# Mutating a helical minibinder against a tail protein

The target was a tail protein, possibly a single domain of it, with this sequence: MHYEMALKCKAAVAKFAAENGLRVAGDNVDFIPPRGGETYLKASYVEADSRSVDLSRKCRVYLAMVQIDVIFKPGIGTDRARLIAQNVAKYFPEGKILGDDKINLYVSEWAEVHGVQKAQTGWFFPVRFTVRCEQMEASGYALT

Its binding site comprised the N-terminal helix, from Tyr3 to Glu19, the following loop, from Gly21 to Glu38, and Ala43 on a strand. The helix offered small alanines among charged side chains, while the loop offered exposed backbone and hydrophobic residues such as Phe31 and Ile32.

The starting binder was an 84-residue, three-helix design: SKKLLKTMKKLYKLAEKDDKARILVDNIYFVLEDLVNYDDGHSNSGIDIKIEVIEEMVEIYDNLDPEFEKKIDKLIKILESLKQ

Nothing was assayed: all structures and effects on binding were predicted by a model. Each candidate was made from, and compared with, the best design so far, here called the working design.

## Y29F

Y29F was expected to leave binding as it was. On helix 2, the binder's Tyr29 lay against the target's Phe31 and Ile32, and phenylalanine retained only the Phe31 contact. The hydroxyl seemed dispensable in this setting, but the mutation was not kept.

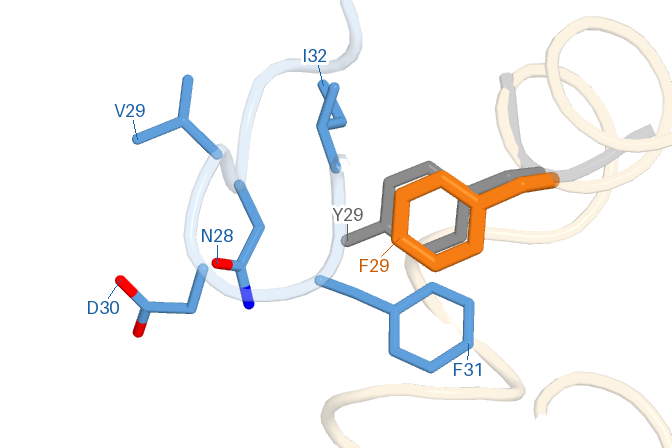
Y29F near Phe31 and Ile32, with the old side chain gray, the new one orange and target residues blue. Only one of the repeated predictions is pictured each time, with dashes for its possible hydrogen bonds; the text goes by what most predictions agree on, which may be fewer bonds.

## F30N

F30N appeared detrimental to predicted binding and was dropped. The binder's Phe30, on helix 2, nestled among the target's Lys10, Ala14, Val24 and Ala43, where helix and loop meet. Asparagine preserved the backbone hydrogen bond to Lys10 but packed only against Val24, probably leaving a largely nonpolar pocket underfilled.

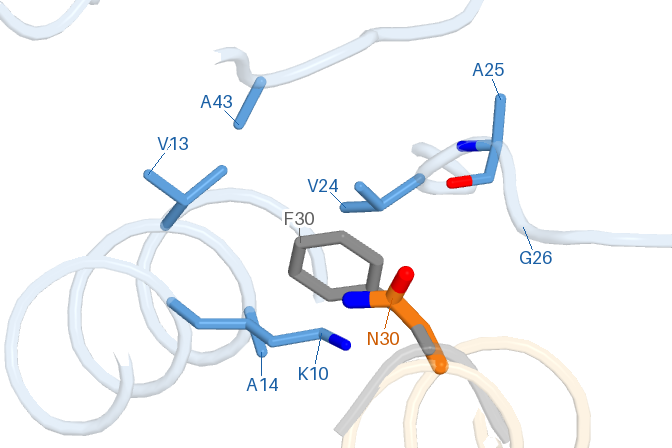
F30N with the target's Lys10, Ala14, Val24 and Ala43.

## E56D

With E56D, the computed outcome for binding was no change. Glu56, on the binder's helix 3, only grazed the target's Lys15, whereas aspartate packed against it and formed a salt bridge. Such an ion pair may earn little when it must compete with water. Glu56 stayed.

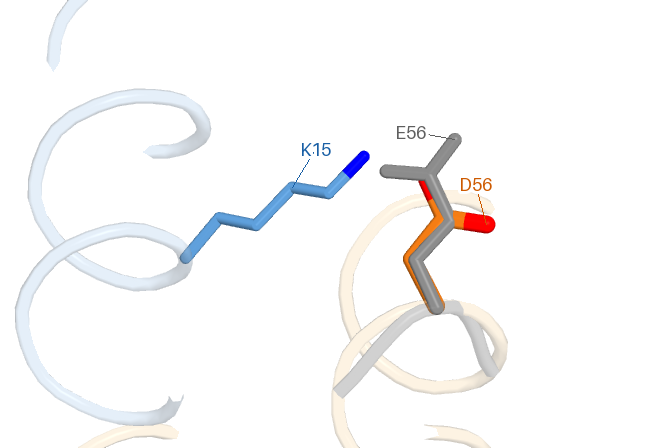
E56D beside the target's Lys15.

## N27W and H42Q

For the binder carrying N27W and H42Q, predicted association was strongly disfavored relative to the working design. Asn27, on helix 2, had hydrogen-bonded to the backbone of the target's Leu22 and Val24, while His42, in a binder loop, merely brushed the target's Tyr3. The candidate could not be placed reliably and was discarded. Tryptophan replacing a compact amide was the likelier culprit, though this pair could not establish that.

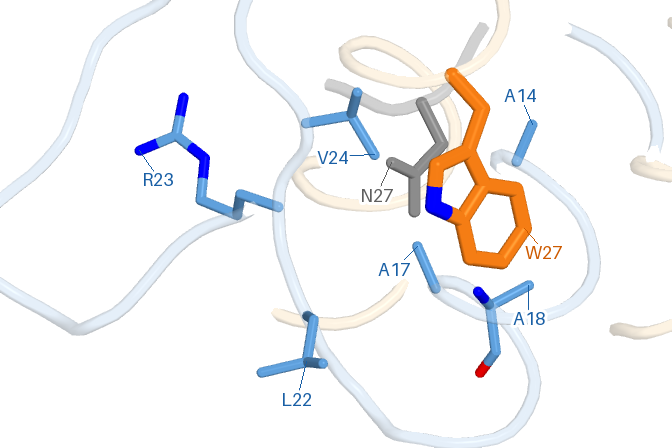
N27W near the target's Ala17, Leu22, Arg23 and Val24.

## V53L

The V53L binder was predicted to grip the target less tightly. Val53, on helix 3, rested on the target's Ala11, and leucine reached Lys15 as well. Meanwhile the binder's Leu5 and Lys9 lost touch with the target's Phe31. The longer side chain may have disturbed a close fit between helices, so valine was retained.

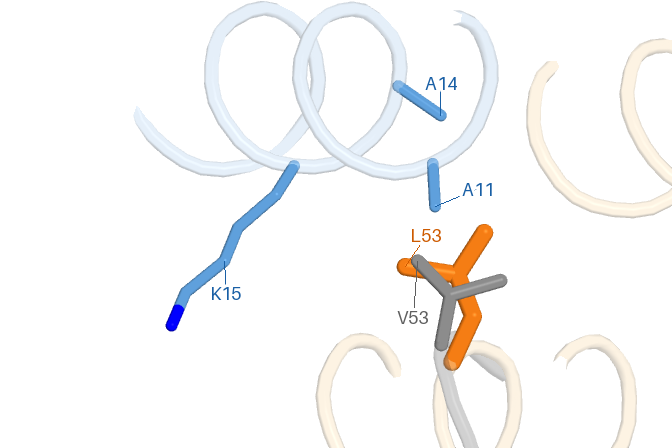
V53L facing the target's Ala11, Ala14 and Lys15.

## Q84S

Q84S was expected to leave binding unchanged and was not adopted. Neither residue at the binder's C-terminus engaged the target consistently. The Phe31 contacts of Leu5 and Lys9 vanished here too, so their loss alone probably did not explain the V53L result.

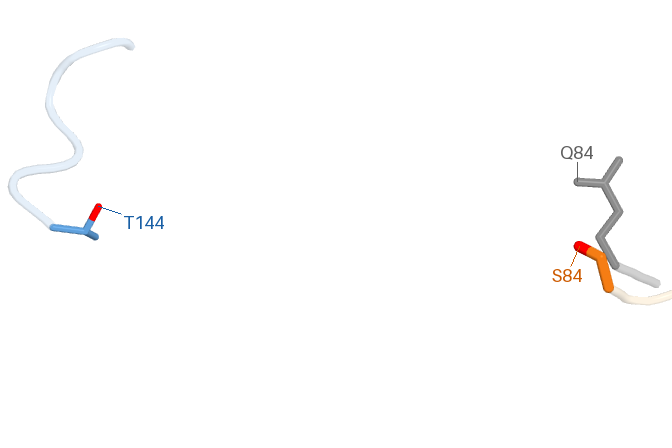
Q84S with the target's Thr144.

## V31W

V31W appeared severely detrimental to predicted binding. The binder's Val31, on helix 2, sat at the fringe of the target's Lys10 and Ala14. Tryptophan left no trustworthy pose, perhaps because there was no room for an indole between the helices. Valine stayed.

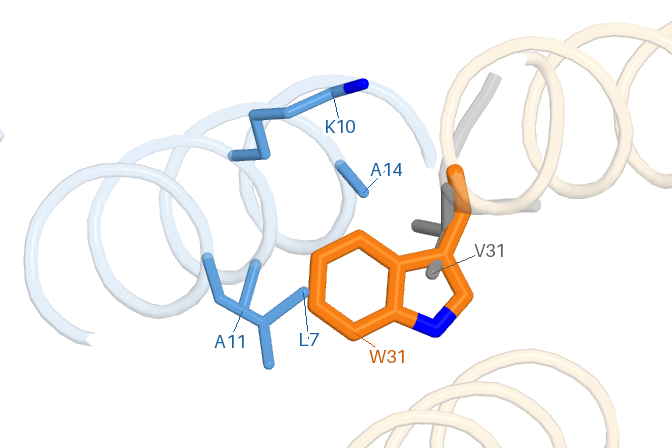
V31W near the target's Leu7, Lys10, Ala11 and Ala14.

## D19K and N63G

With D19K and N63G together, the computed outcome was an improvement. Asp19, on the binder's helix 2, had formed a salt bridge with the target's Arg35, whereas lysine found no lasting partner. Loop position 63 made no stable target contact as asparagine or glycine. The contacts did not explain the gain, and neither mutation could be credited alone. Both entered the working design.

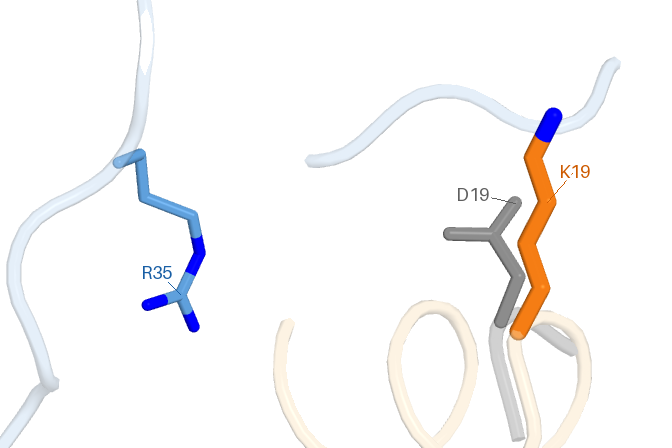
D19K with the target's Arg35.

## N37D and S45R

For the binder carrying N37D and S45R, predicted association was on par with the working design. On helix 2, Asn37 had packed against the target's Asn28, while aspartate only skimmed Val29. On helix 3, arginine replaced Ser45's hydrogen bond to the target's Glu4 with salt bridges to Glu4 and Asp100, but also approached the positive Lys8 and Lys102. Attraction and repulsion may have cancelled. Neither mutation was kept.

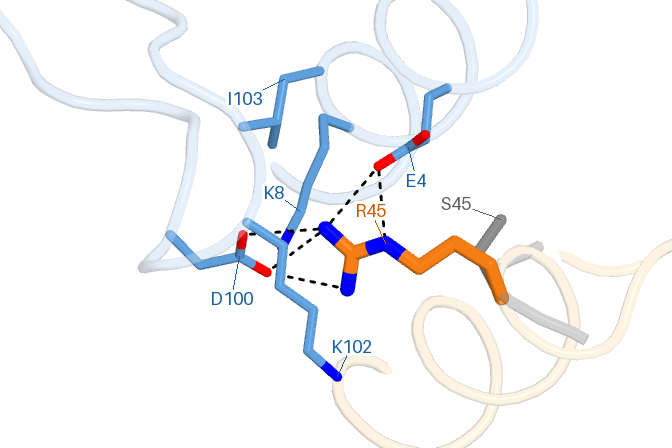
S45R among the target's Glu4, Lys8, Asp100 and Lys102.

## L5K

The L5K binder was predicted to grip the target about as tightly. Leu5, on helix 1, leaned on the target's Phe31, which lysine scarcely reached. That hydrophobic contact seemed to contribute little, though leucine remained in the working design.

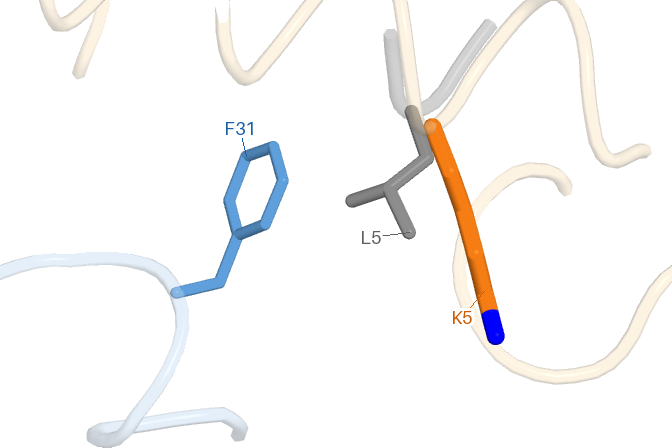
L5K beside the target's Phe31.

## I49T

I49T was expected to improve binding. Ile49, on the binder's helix 3, packed against the target's Glu4, Leu7 and Lys8. Threonine gave up Glu4, held the other two and added a hydrogen bond to Lys8. Elsewhere, the binder's Phe30 gained contact with Ala43, and Ser45 lost its bond to Glu4. A smaller, polar side chain plausibly suited this partly charged surface, and it was carried forward.

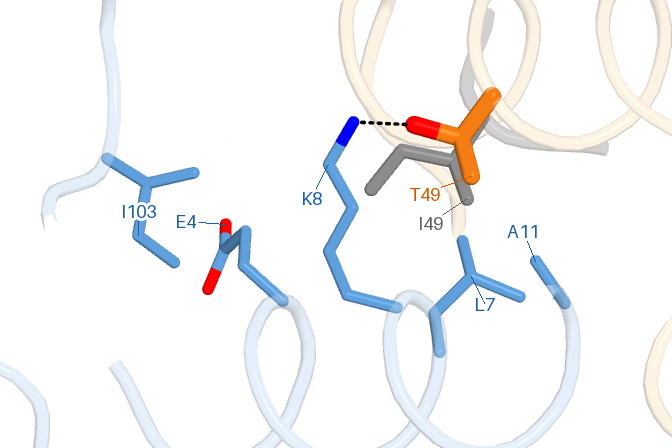
I49T against the target's Glu4, Leu7 and Lys8.

## N27Y

N27Y appeared highly detrimental in the prediction and was rejected. The binder lost the amide that bonded to the backbone of the target's Leu22 and Val24, and no dependable pose emerged. Here position 27 changed alone, supporting the inference that a large aromatic ring could not stand in for asparagine.

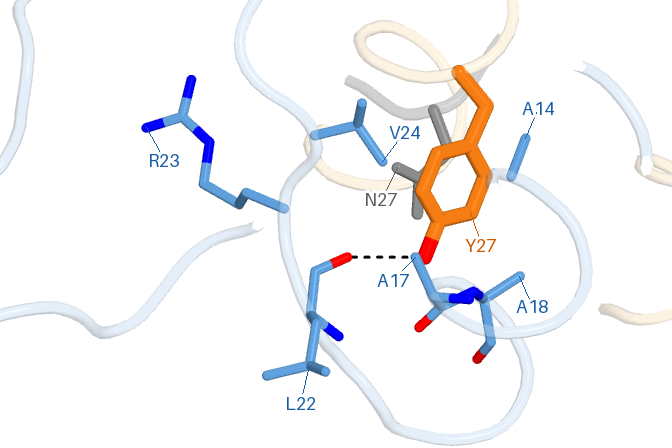
N27Y near the target's Ala17, Leu22, Arg23 and Val24.

## F30L

With F30L, the computed outcome was a steep decline. In the working design, the binder's Phe30 touched the target's Lys10, Ala14, Val24, Ala25, Gly26 and Ala43. Leucine held the backbone hydrogen bond but packed only against Lys10 and Val24. Hydrophobicity alone seemed insufficient, although the contacts did not explain why the drop exceeded that with asparagine. Phe30 stayed.

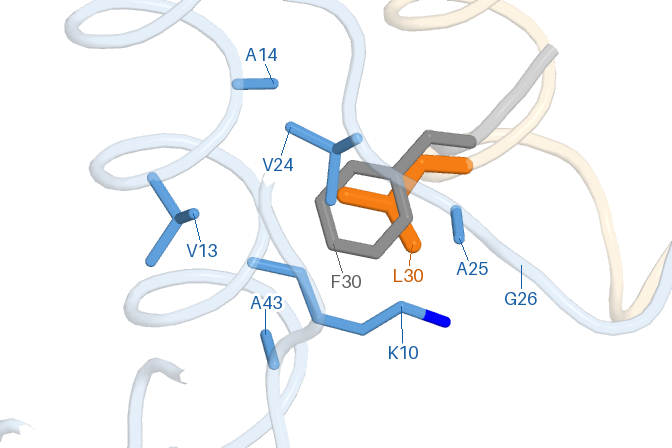
F30L among the target's Lys10, Ala14, Val24, Gly26 and Ala43.

## G46W

For the binder carrying G46W, predicted association matched that of the working design. Gly46, on helix 3, lay just within reach of the target's Tyr3 and Leu7, and tryptophan settled against Tyr3 and Glu4. This edge apparently had room for bulk without rewarding it, and the mutation was left behind.

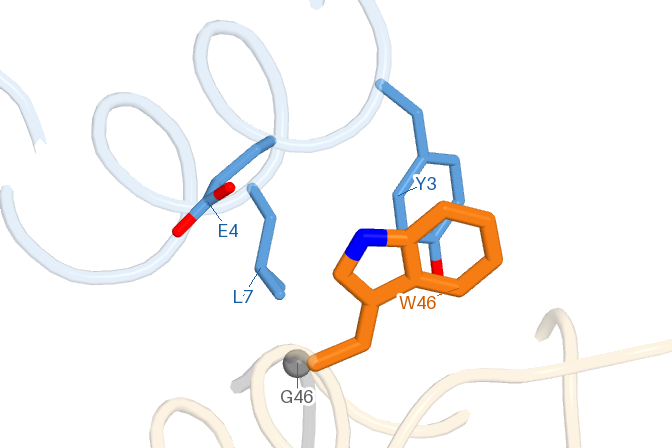
G46W beside the target's Tyr3, Glu4 and Leu7.

## Y61E

The Y61E binder was predicted to grip the target far less tightly and was discarded. Tyr61, in the loop after helix 3, covered the target's Ala18 and hydrogen-bonded to its backbone. Glutamate hardly reached Ala18, and the binder's Glu56 lost a salt bridge that it made with Lys15 in the working design. A carboxylate probably suited this spot poorly, offering neither a broad nonpolar face nor a donor for a backbone carbonyl.

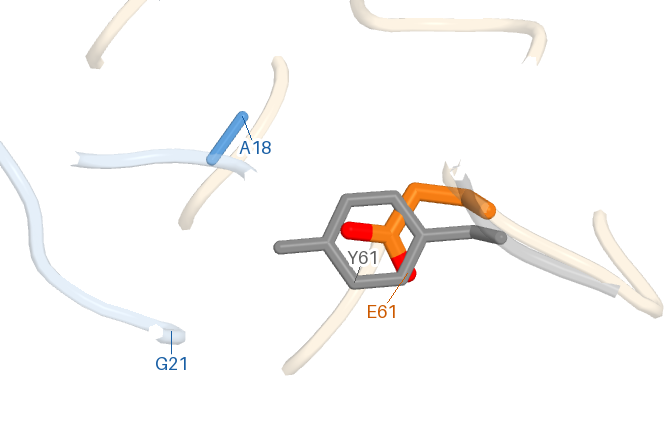
Y61E near the target's Ala18 and Gly21.

## R22N

R22N was expected to leave binding much as it was. Arg22, on the binder's helix 2, paired with the target's Glu38 but sat near the like-charged Arg35. Asparagine gave up both for a hydrogen bond to the target's Arg23. The exchange seemed roughly even and was not carried forward.

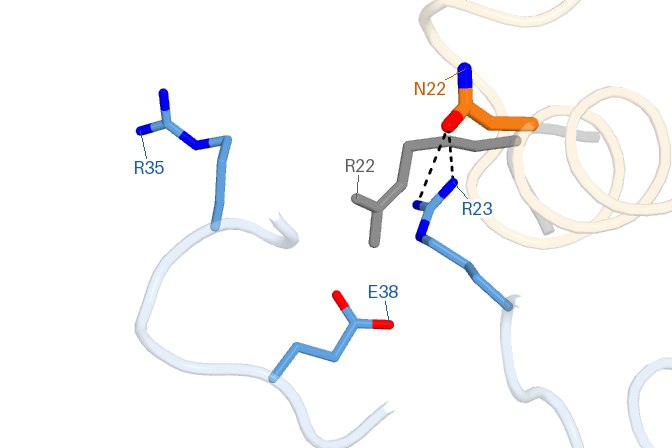
R22N with the target's Arg23, Arg35 and Glu38.

## F30M

F30M appeared detrimental to modelled binding and was dropped. Methionine maintained the binder's backbone hydrogen bond and its packing on the target's Lys10, Ala14 and Val24, but missed Ala25, Gly26 and Ala43. Like asparagine and leucine, it presumably could not fill the pocket as a flat aromatic ring did.

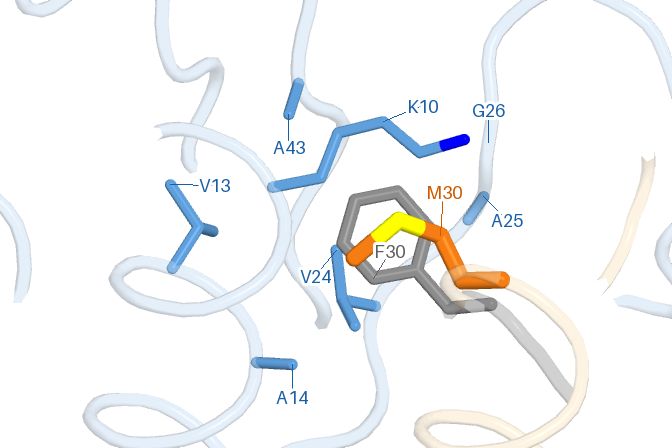
F30M among the target's Lys10, Ala14, Val24, Ala25 and Ala43.

## I23Y

With I23Y, the computed outcome was an improvement. Ile23, on the binder's helix 2, touched only the target's Gly21, whereas tyrosine spread across Gly21, Leu22 and Arg23. The binder's Tyr12 also gained contacts with Ile32 and Pro33, and Tyr29 bonded to the backbone of Asp27. Broader coverage of the target loop apparently outweighed losing the Glu56 salt bridge and the Tyr61 hydrogen bond. Tyr23 joined the working design.

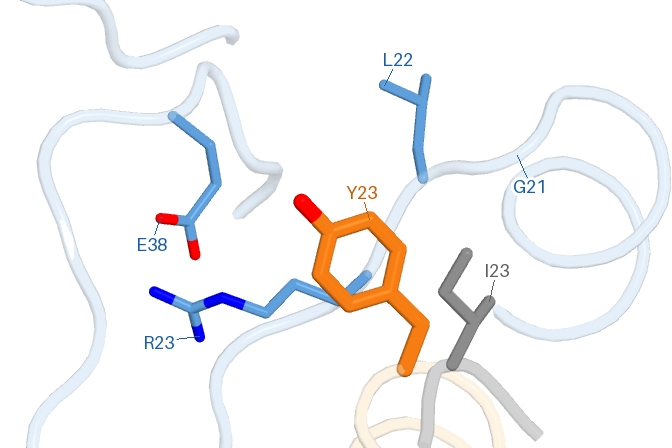
I23Y along the target's Gly21, Leu22 and Arg23.

## Y12F

For the binder carrying Y12F, predicted association was disfavored relative to the working design. Tyr12, on helix 1, lay across the target's Phe31, Ile32 and Pro33, and phenylalanine missed Pro33. Hydrogen bonds from the binder's Tyr29 to Asp27 and from Asp34 to Tyr3 also disappeared. The hydroxyl may have helped seat the target loop, though no hydrogen bond of its own was seen. Tyr12 stayed.

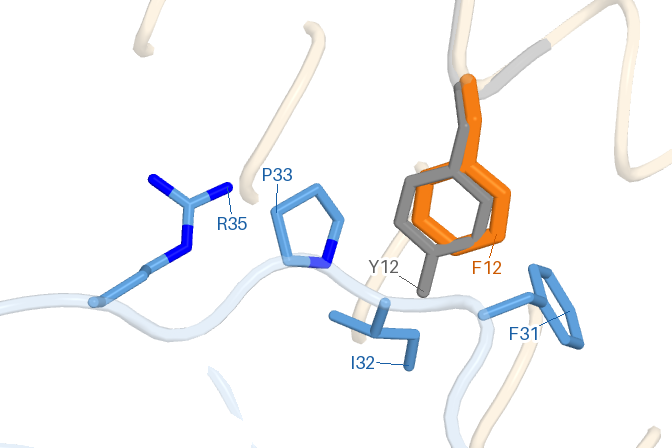
Y12F beside the target's Phe31, Ile32 and Pro33.

## The resulting design

The best design carried D19K, I23Y, I49T and N63G: SKKLLKTMKKLYKLAEKDKKARYLVDNIYFVLEDLVNYDDGHSNSGIDTKIEVIEEMVEIYDGLDPEFEKKIDKLIKILESLKQ

Its interface was modelled with confidence, and its predicted binding was far better than that of the starting design.

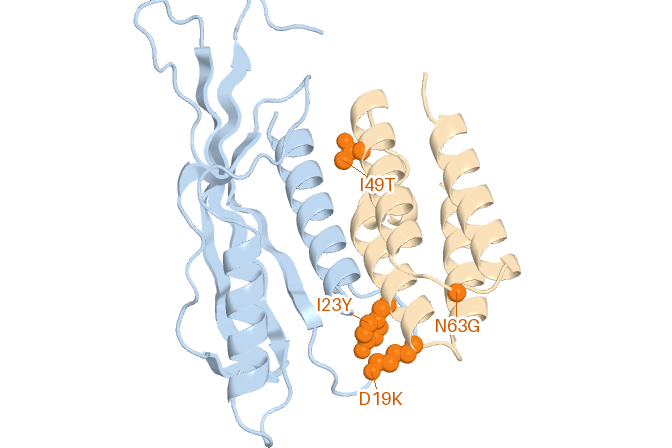
The final complex, with the target pale blue, the binder pale orange and side chains that differ from the start as orange spheres.

## What this target wants from a binder

The predictions favored an interface centered on the binder's helix 2. Position 30 called for phenylalanine, filling the pocket by the target's Lys10, Val24 and Ala43, and position 27 for asparagine, bonding to the backbone of Leu22 and Val24. Tyrosine was preferred at position 23, along the target's Gly21 to Arg23, and at position 12, across Phe31 to Pro33.

Against the target helix, the predictions favored a small polar threonine at binder position 49 by Lys8, a compact valine at 53 over Ala11, and tyrosine at 61 over Ala18, where the ring probably mattered more than its hydrogen bond. Lys19 and Gly63 were favored as a pair, for reasons that remained unclear.

The changes to avoid, by these predictions, were large aromatics at binder positions 27 and 31, nonaromatic replacements at 30, extra length at 53, glutamate at 61 and loss of the hydroxyl at 12. New salt bridges and bulk at the rim brought no computed gain, so close fit and backbone hydrogen bonds seemed the better guides.